# Side-chain variants of a minibinder against (5-formylfuran-3-yl)methyl phosphate synthase

The target is (5-formylfuran-3-yl)methyl phosphate synthase from Betaproteobacteria, or possibly one domain of it: MSVNVNASQLNTTQLLISVTTIEEAQIALENGADIIDLKEPSLGALGALPIETIQAIVTYVKNTKNADAKLTSATIGDLPMQPELLLAHVTQLATTGVDIIKIGFFQTDDYQLSLDALKSVAHAGTKLIAVLFAETMYPQGLIAAIKYAGFMGVMLDTAKKNGLTLLDYYSQEQRAIFAKTVLGHNLQLGLAGSLKPQHVALIKEISPSYIGFRGGVCNDNQRNLALDAAKIKAVRKIV

The starting design is a 75-residue minibinder: SVTAEEVEEAMEQVGDIEGATEEEQEEMLSFLPEVKSMSSEEKLELYQELMRAYQNNSVEEMREIIRKLKERRGR

Structure prediction before any mutation:
Amino acid sequence: MSVNVNASQLNTTQLLISVTTIEEAQIALENGADIIDLKEPSLGALGALPIETIQAIVTYVKNTKNADAKLTSATIGDLPMQPELLLAHVTQLATTGVDIIKIGFFQTDDYQLSLDALKSVAHAGTKLIAVLFAETMYPQGLIAAIKYAGFMGVMLDTAKKNGLTLLDYYSQEQRAIFAKTVLGHNLQLGLAGSLKPQHVALIKEISPSYIGFRGGVCNDNQRNLALDAAKIKAVRKIV
Amino acid sequence: SVTAEEVEEAMEQVGDIEGATEEEQEEMLSFLPEVKSMSSEEKLELYQELMRAYQNNSVEEMREIIRKLKERRGR
Repeated sequence: MSVNVNASQLNTTQLLISVTTIEEAQIALENGADIIDLKEPSLGALGALPIETIQAIVTYVKNTKNADAKLTSATIGDLPMQPELLLAHVTQLATTGVDIIKIGFFQTDDYQLSLDALKSVAHAGTKLIAVLFAETMYPQGLIAAIKYAGFMGVMLDTAKKNGLTLLDYYSQEQRAIFAKTVLGHNLQLGLAGSLKPQHVALIKEISPSYIGFRGGVCNDNQRNLALDAAKIKAVRKIV
Repeated sequence: SVTAEEVEEAMEQVGDIEGATEEEQEEMLSFLPEVKSMSSEEKLELYQELMRAYQNNSVEEMREIIRKLKERRGR
């Protein structure tokens, strides 16, 4: 069965849920997640799970009912934008069979060196998402450079988990401009950043490809606690 | 390889933590000579500790990093 072609054509926003274990992946899948995102919240904004854990969860997702309709993503960790370091971690993570590799674009004076280092693996078919942080100012033209490097998409997230959300950093106009730039380059647009169900209506106004949750679907809205199946089911209804 | 400049940038970011004093920020930056002598793996570990402290807005994590650096300097 082909991957999600019909969902894409219906322009539905996909639901991304961050998980740390096979048990959490099962809960997320059973309650409507489209993308199972593999990251360790205790190790940073995009904390990496061990490779063995990622492999186990990817294998589990690939063997589930309707596997062709589900995607996996994983992060390489909170790494400085050092080109060889990023490439080594992307290459290692690619061996797990994960569908999408997310790379955090932490503060640096020169993103182009890292983009150049990743270009060959991206053009060879490795699916990369650039994660930009709402707290960071990025140079003009970065989105175009990300597209040129062969990335499939851009995700906007928050690095600090301080009670502020994406909506606190980006006004409606700023979100619209950001979305126009990303989508105008034919990049997928992901939105996260401590989002809760009440934020979904405003976020959907800019037609993201997916909306991501972790803390907002965990017990007590705390990203380090367990996933809450009822909260996932609730956000599924409105995403 | 992770550079001392990348670690320095993370050290500057922890100065934005609520409760961090100017004296603590100056003390953190005073360890740059020690950072320059670290292996790339050691620099990466320190970078990630600093970024976690910043992301968690945790002066306690920042102070623990300072304590570890003082201990290293005393060896």

The site consists mainly of target loops. The binder's third helix lies across them, with L44, Y47 and M51 on a hydrophobic patch formed by target L79, P80 and F106. The end of that helix reaches target L43 to A45 and A159 to K161, while binder V2 and E6 also gather around target P80.

All structures and effects on binding described here are computed, and none has been tested experimentally. Each variant is built on the best design so far, the incumbent, and compared with it.

## 1. L44->D

L44->D is far inferior to the starting design by the score. In helix 3, L44 rests against target P80, whereas the aspartate variant cannot be placed on the target with confidence. A carboxylate is probably costly to desolvate against a nonpolar proline ring.

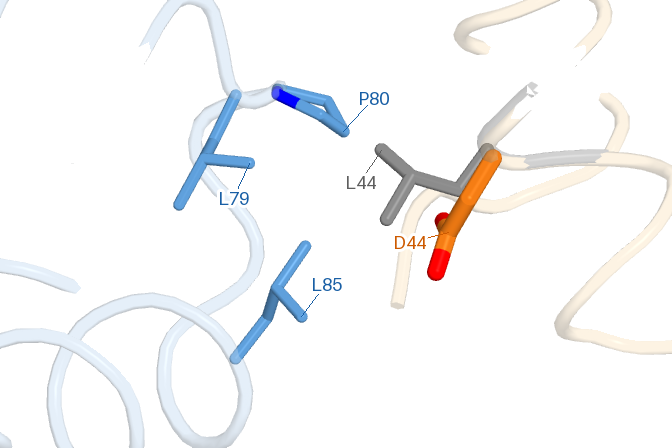
L44->D laid onto the incumbent's pose near target L79, P80 and L85, with the old side chain gray, the new one orange and target residues blue. Throughout, dashed lines are the polar contacts of just the one model drawn; the text follows the consensus of the predictions, so the two can differ.

## 2. L44->M

By the score, L44->M is also far inferior. Methionine keeps the position facing target P80 hydrophobic, yet again no reliable binding mode emerges. Taken with the aspartate, this suggests that leucine's branched shape matters as well as its hydrophobicity, and L44 stays.

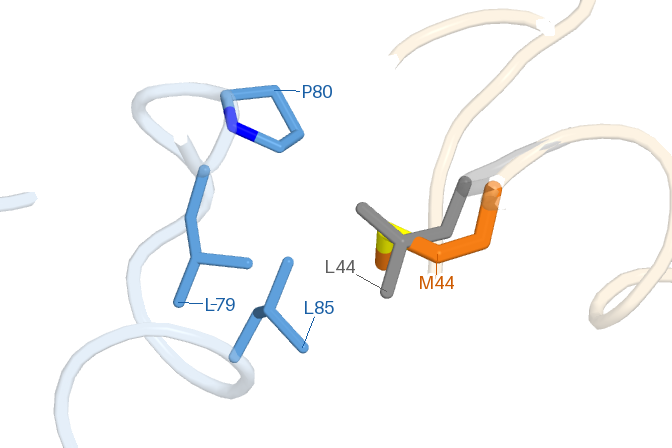
L44->M beside target L79, P80 and L85.

## 3. R52->H

The R52->H variant is inferior by the score and is set aside. R52, in helix 3, lies against target L43; with histidine, the binder's placement becomes uncertain. Arginine's long, flexible chain may give the leucine a packing surface that a short ring cannot.

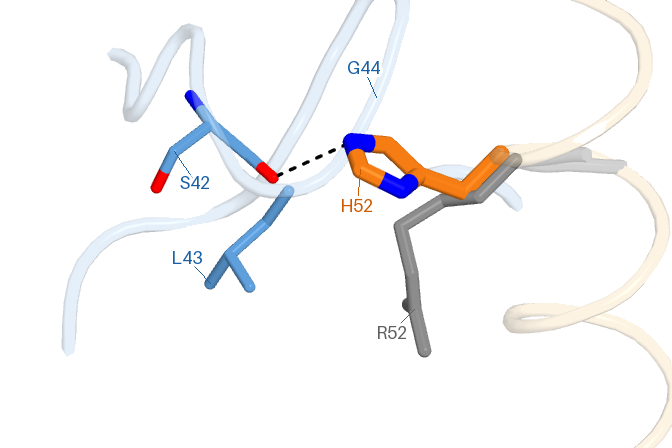
R52->H with target S42, L43 and G44.

## 4. E6->D

E6->D is far superior by the score and becomes the incumbent. In helix 1, E6 touches target P80 and Q82. Aspartate retains both contacts and adds a hydrogen bond to Q82. Since the charge is unchanged, the gain could come from that bond or from the fit of a side chain one methylene shorter.

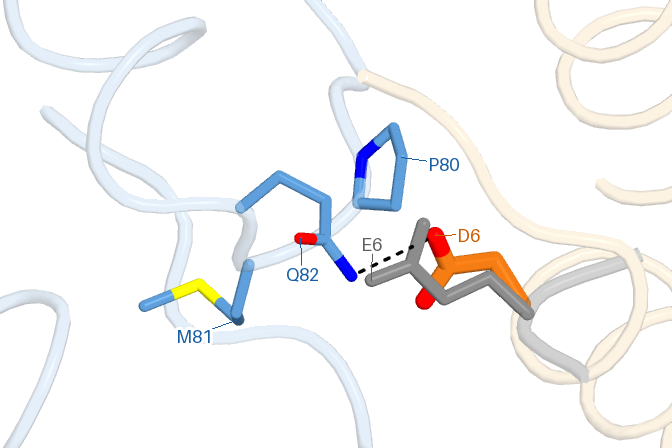
E6->D next to target P80, M81 and Q82.

## 5. Q48->R

With Q48->R, the design is far inferior by the score. Q48, in helix 3, hydrogen-bonds to the backbone of target D78, and the arginine variant has no dependable pose. A backbone partner offers little room for adjustment, so the longer, charged side chain may simply not fit. Glutamine stays.

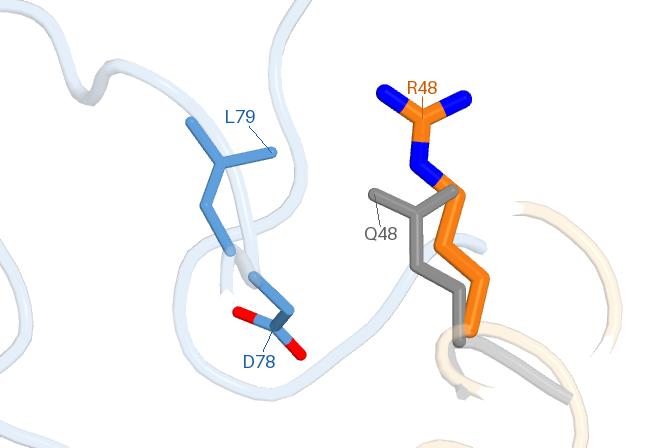
Q48->R laid onto the incumbent's pose, with target D78 and L79.

## 6. Y47->I

Y47->I proves far inferior by the score and is dropped. The tyrosine extends from helix 3 to cover target L79 and P80; with isoleucine, the complex is no longer modelled confidently. A shorter, beta-branched residue probably lacks the reach and flat face of the ring.

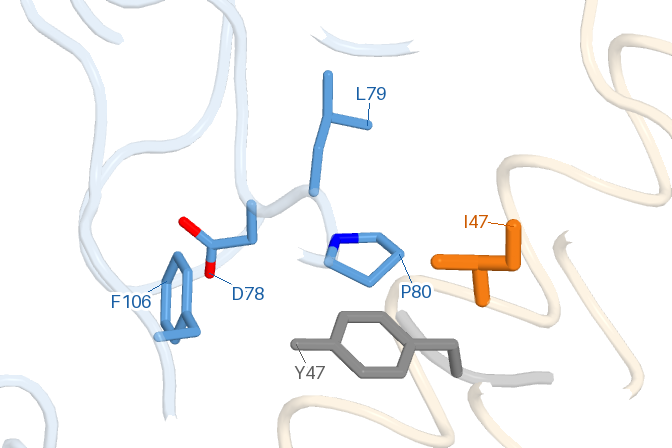
Y47->I among target D78, L79, P80 and F106.

## 7. N57->L

By the score, N57->L is far inferior, so asparagine remains. In the incumbent, N57 sits in the loop after helix 3 and contacts target K160 and N162. The leucine variant gives no trustworthy pose to inspect. These polar neighbours, or the geometry of the binder's loop, may suit asparagine better.

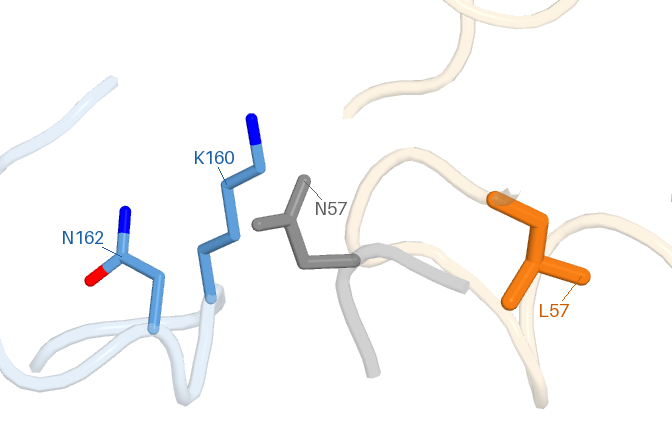
N57->L laid onto the incumbent's pose, with target K160 and N162.

## 8. V2->I

The V2->I mutation is far inferior by the score and is not kept. Both side chains reach from the binder's N-terminal loop to target P80. The contacts do not explain why one extra carbon costs so much.

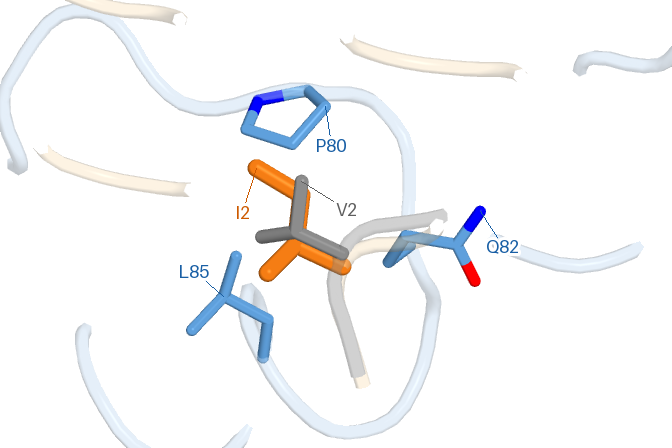
V2->I near target P80, Q82 and L85.

## 9. E9->K

E9->K is superior by the score and joins D6 in the incumbent. The helix 1 glutamate touches target Q107, whereas lysine lies against target T108 and forms a salt bridge with D109. Reversing the charge near this acidic residue plausibly turns repulsion into attraction. The gain comes despite binder N57 losing contact with target N162.

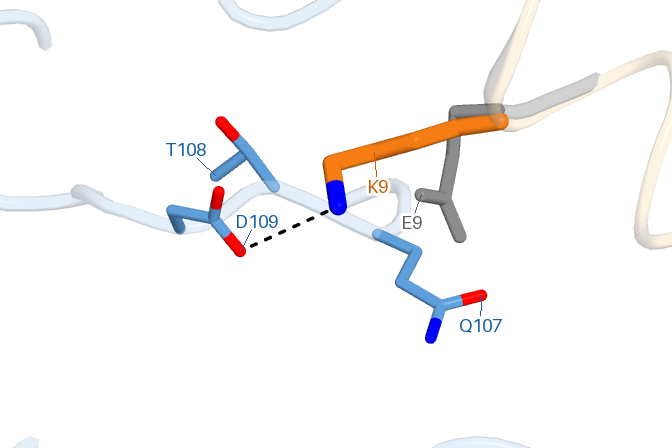
E9->K alongside target Q107, T108 and D109.

## 10. N56->R

N56->R leaves the score about level. At the end of helix 3, N56 only grazes target K161, while arginine hydrogen-bonds to the backbone of target S42. The cost of ordering a long side chain may offset the new bond. The incumbent keeps N56.

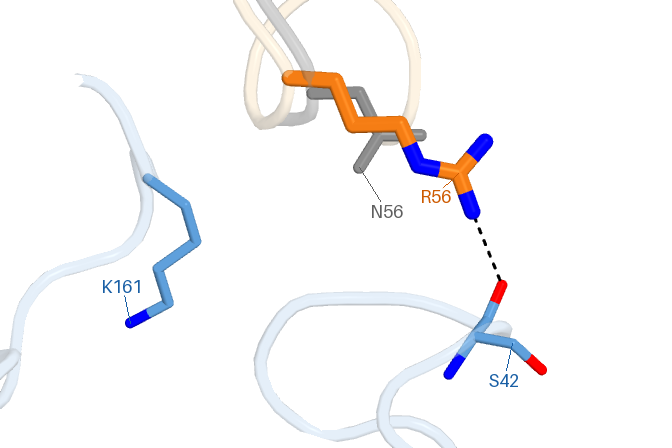
N56->R with target S42 and K161.

## 11. D6->N

The D6->N variant is comparable to the incumbent by the score, and D6 stays. Asparagine still meets target P80 but gives up both packing and hydrogen bonding with Q82, and binder L44 loses contact with target L79. So little changes in the outcome that neither the Q82 bond nor the negative charge appears essential.

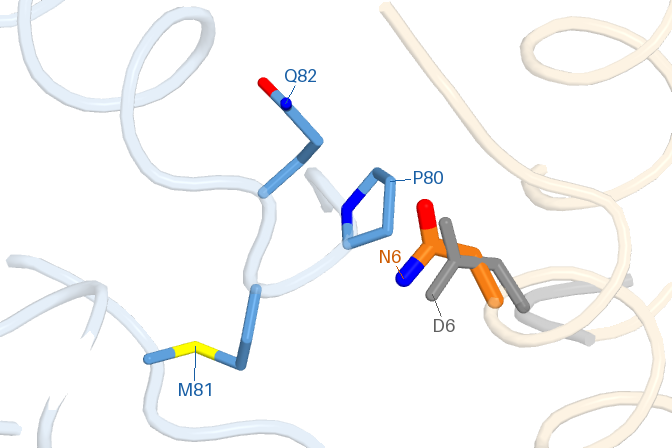
D6->N beside target P80, M81 and Q82.

## 12. D6->E

D6->E, which restores the starting residue, is inferior by the score. Glutamate touches target P80 and Q82 without the hydrogen bond, and binder K9 comes away from target T108. Because asparagine also lacks that bond and is tolerated, side-chain length is the likelier explanation across all three residues. D6 is retained.

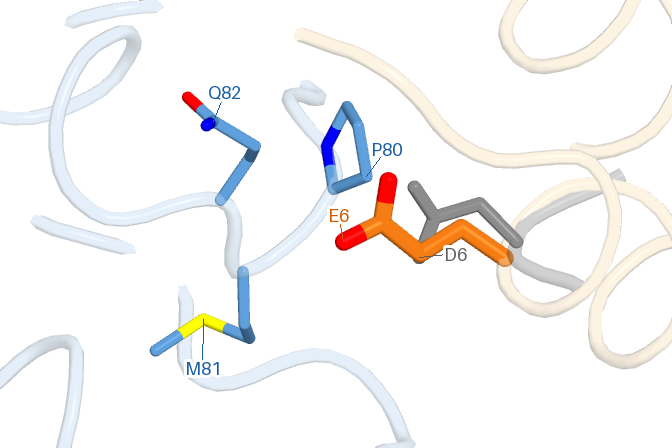
D6->E with target P80, M81 and Q82.

## 13. Y47->F

By the score, Y47->F is superior, and it is carried forward with D6 and K9. Phenylalanine preserves the contacts with target L79 and P80 and adds F106, while binder N57 regains target N162. Removing the hydroxyl probably lets the ring settle better into the hydrophobic patch. Together with the isoleucine variant, this points to a preference for a nonpolar aromatic residue.

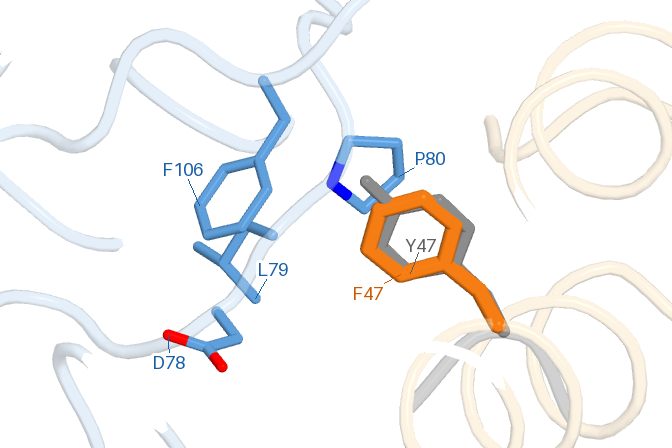
Y47->F among target D78, L79, P80 and F106.

## 14. Q55->G

Q55->G makes little difference to the score and is not adopted. Near the end of helix 3, Q55 nestles against target G44, A45 and A159 and hydrogen-bonds to target D78 and the A45 backbone. Glycine loses all of this, keeping only the backbone-to-backbone bond with target K161. New contacts from binder K9 to target Q107 and binder L44 to target L85 may compensate, or the glutamine side chain may contribute less than its contacts imply.

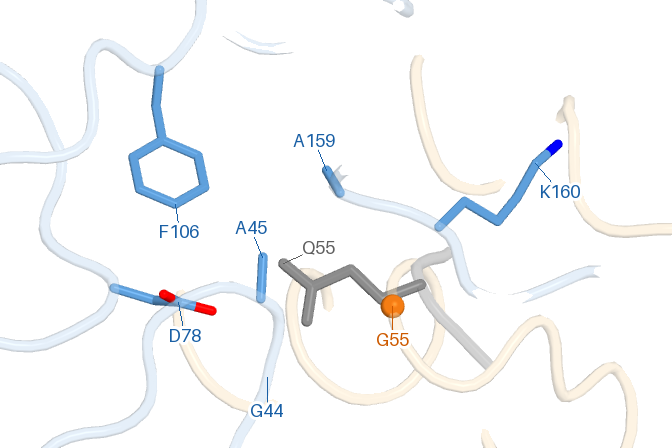
Q55->G surrounded by target G44, A45, D78, F106, A159 and K160.

## 15. R52->Y

R52->Y is far inferior by the score, so arginine stays. Tyrosine gives up the packing against target L43 and merely brushes S42, and binder N57 loses target N162. As with histidine, a rigid ring seems unable to follow the path arginine takes along this loop.

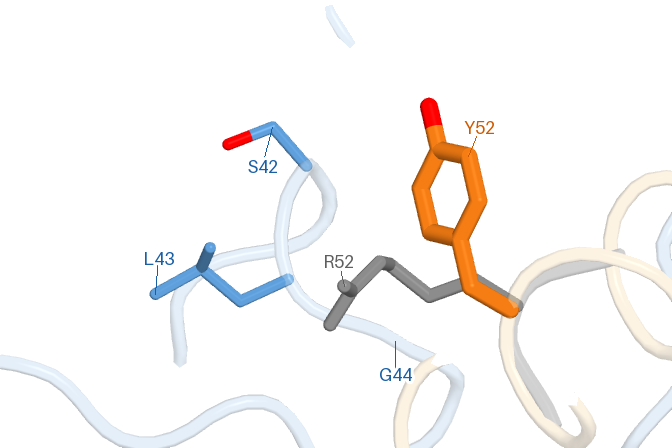
R52->Y beside target S42, L43 and G44.

## 16. Q55->L

With Q55->L, the score is essentially unchanged, and the incumbent stands. Leucine lacks glutamine's side-chain hydrogen bonds but rests on target G44, A45 and K161 and keeps the backbone bond to K161. Elsewhere, binder K9 picks up target Q107, and binder Y54 picks up target A159. All three residues tried here share that backbone bond, which may account for the tolerance.

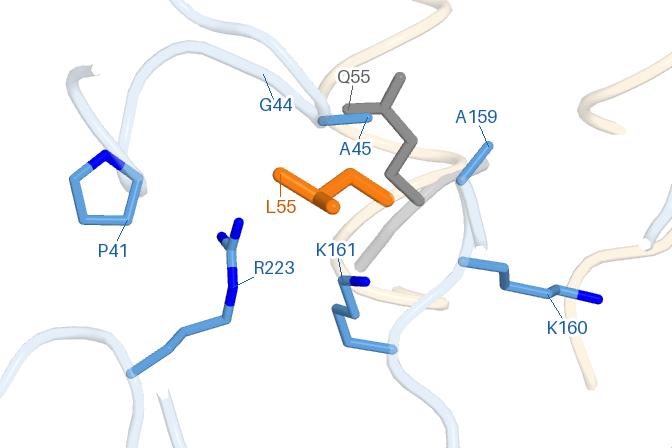
Q55->L with target P41, G44, A45, A159, K160, K161 and R223.

## 17. Y54->L

The Y54->L variant is far inferior by the score and is discarded. Both residues contact target K160 from helix 3, but the interface loosens elsewhere: binder K9 loses target T108, binder F47 loses target F106, and binder D16 loses its backbone hydrogen bond to target K160. The larger tyrosine may help set the binder's orientation across the site.

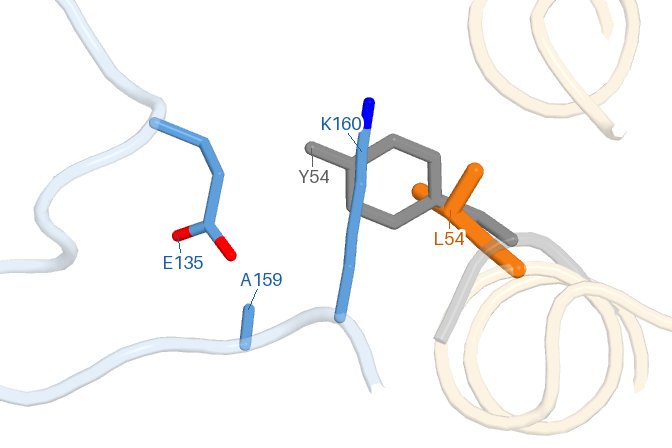
Y54->L near target E135, A159 and K160.

## The resulting design

The best design overall carries E6->D + E9->K + Y47->F and is far superior to the start by the score, with a confidently predicted interface.

Its sequence is: SVTAEDVEKAMEQVGDIEGATEEEQEEMLSFLPEVKSMSSEEKLELFQELMRAYQNNSVEEMREIIRKLKERRGR

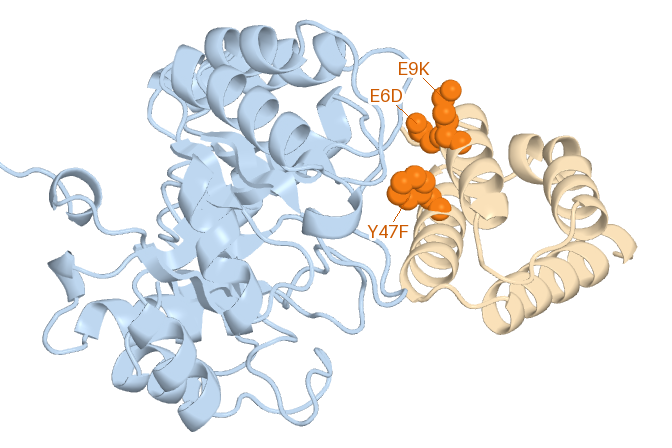
The whole final complex, with the target pale blue, the binder pale orange and the side chains from E6->D + E9->K + Y47->F as orange spheres.

## What this target wants from a binder

The predictions favor a helix that presents well-fitted nonpolar side chains to target L79, P80 and F106, with leucine at binder position 44 and phenylalanine at 47. Binder M51 shares this patch, though it is not varied. Further along the helix, they favor glutamine at 48 for the backbone of target D78, arginine at 52 against target L43 and tyrosine at 54 against target K160. Asparagine at 57 follows in the loop, beside target K160 and N162.

Toward the binder's N-terminus, the preferences are valine at 2 and a short polar residue, aspartate or asparagine, at 6, both beside target P80. Lysine at 9 complements target D109. Binder positions 55 and 56 look more permissive, since gaining or losing side-chain hydrogen bonds there hardly alters predicted binding.

The substitutions to avoid, according to the predictions, are isoleucine at 2 or 47, glutamate at 6 or 9, aspartate or methionine at 44, arginine at 48, histidine or tyrosine at 52, and leucine at 54 or 57. Around target P80 especially, even conservative changes can sharply weaken predicted binding, so a side chain appears to need the right length and shape as much as the right chemistry.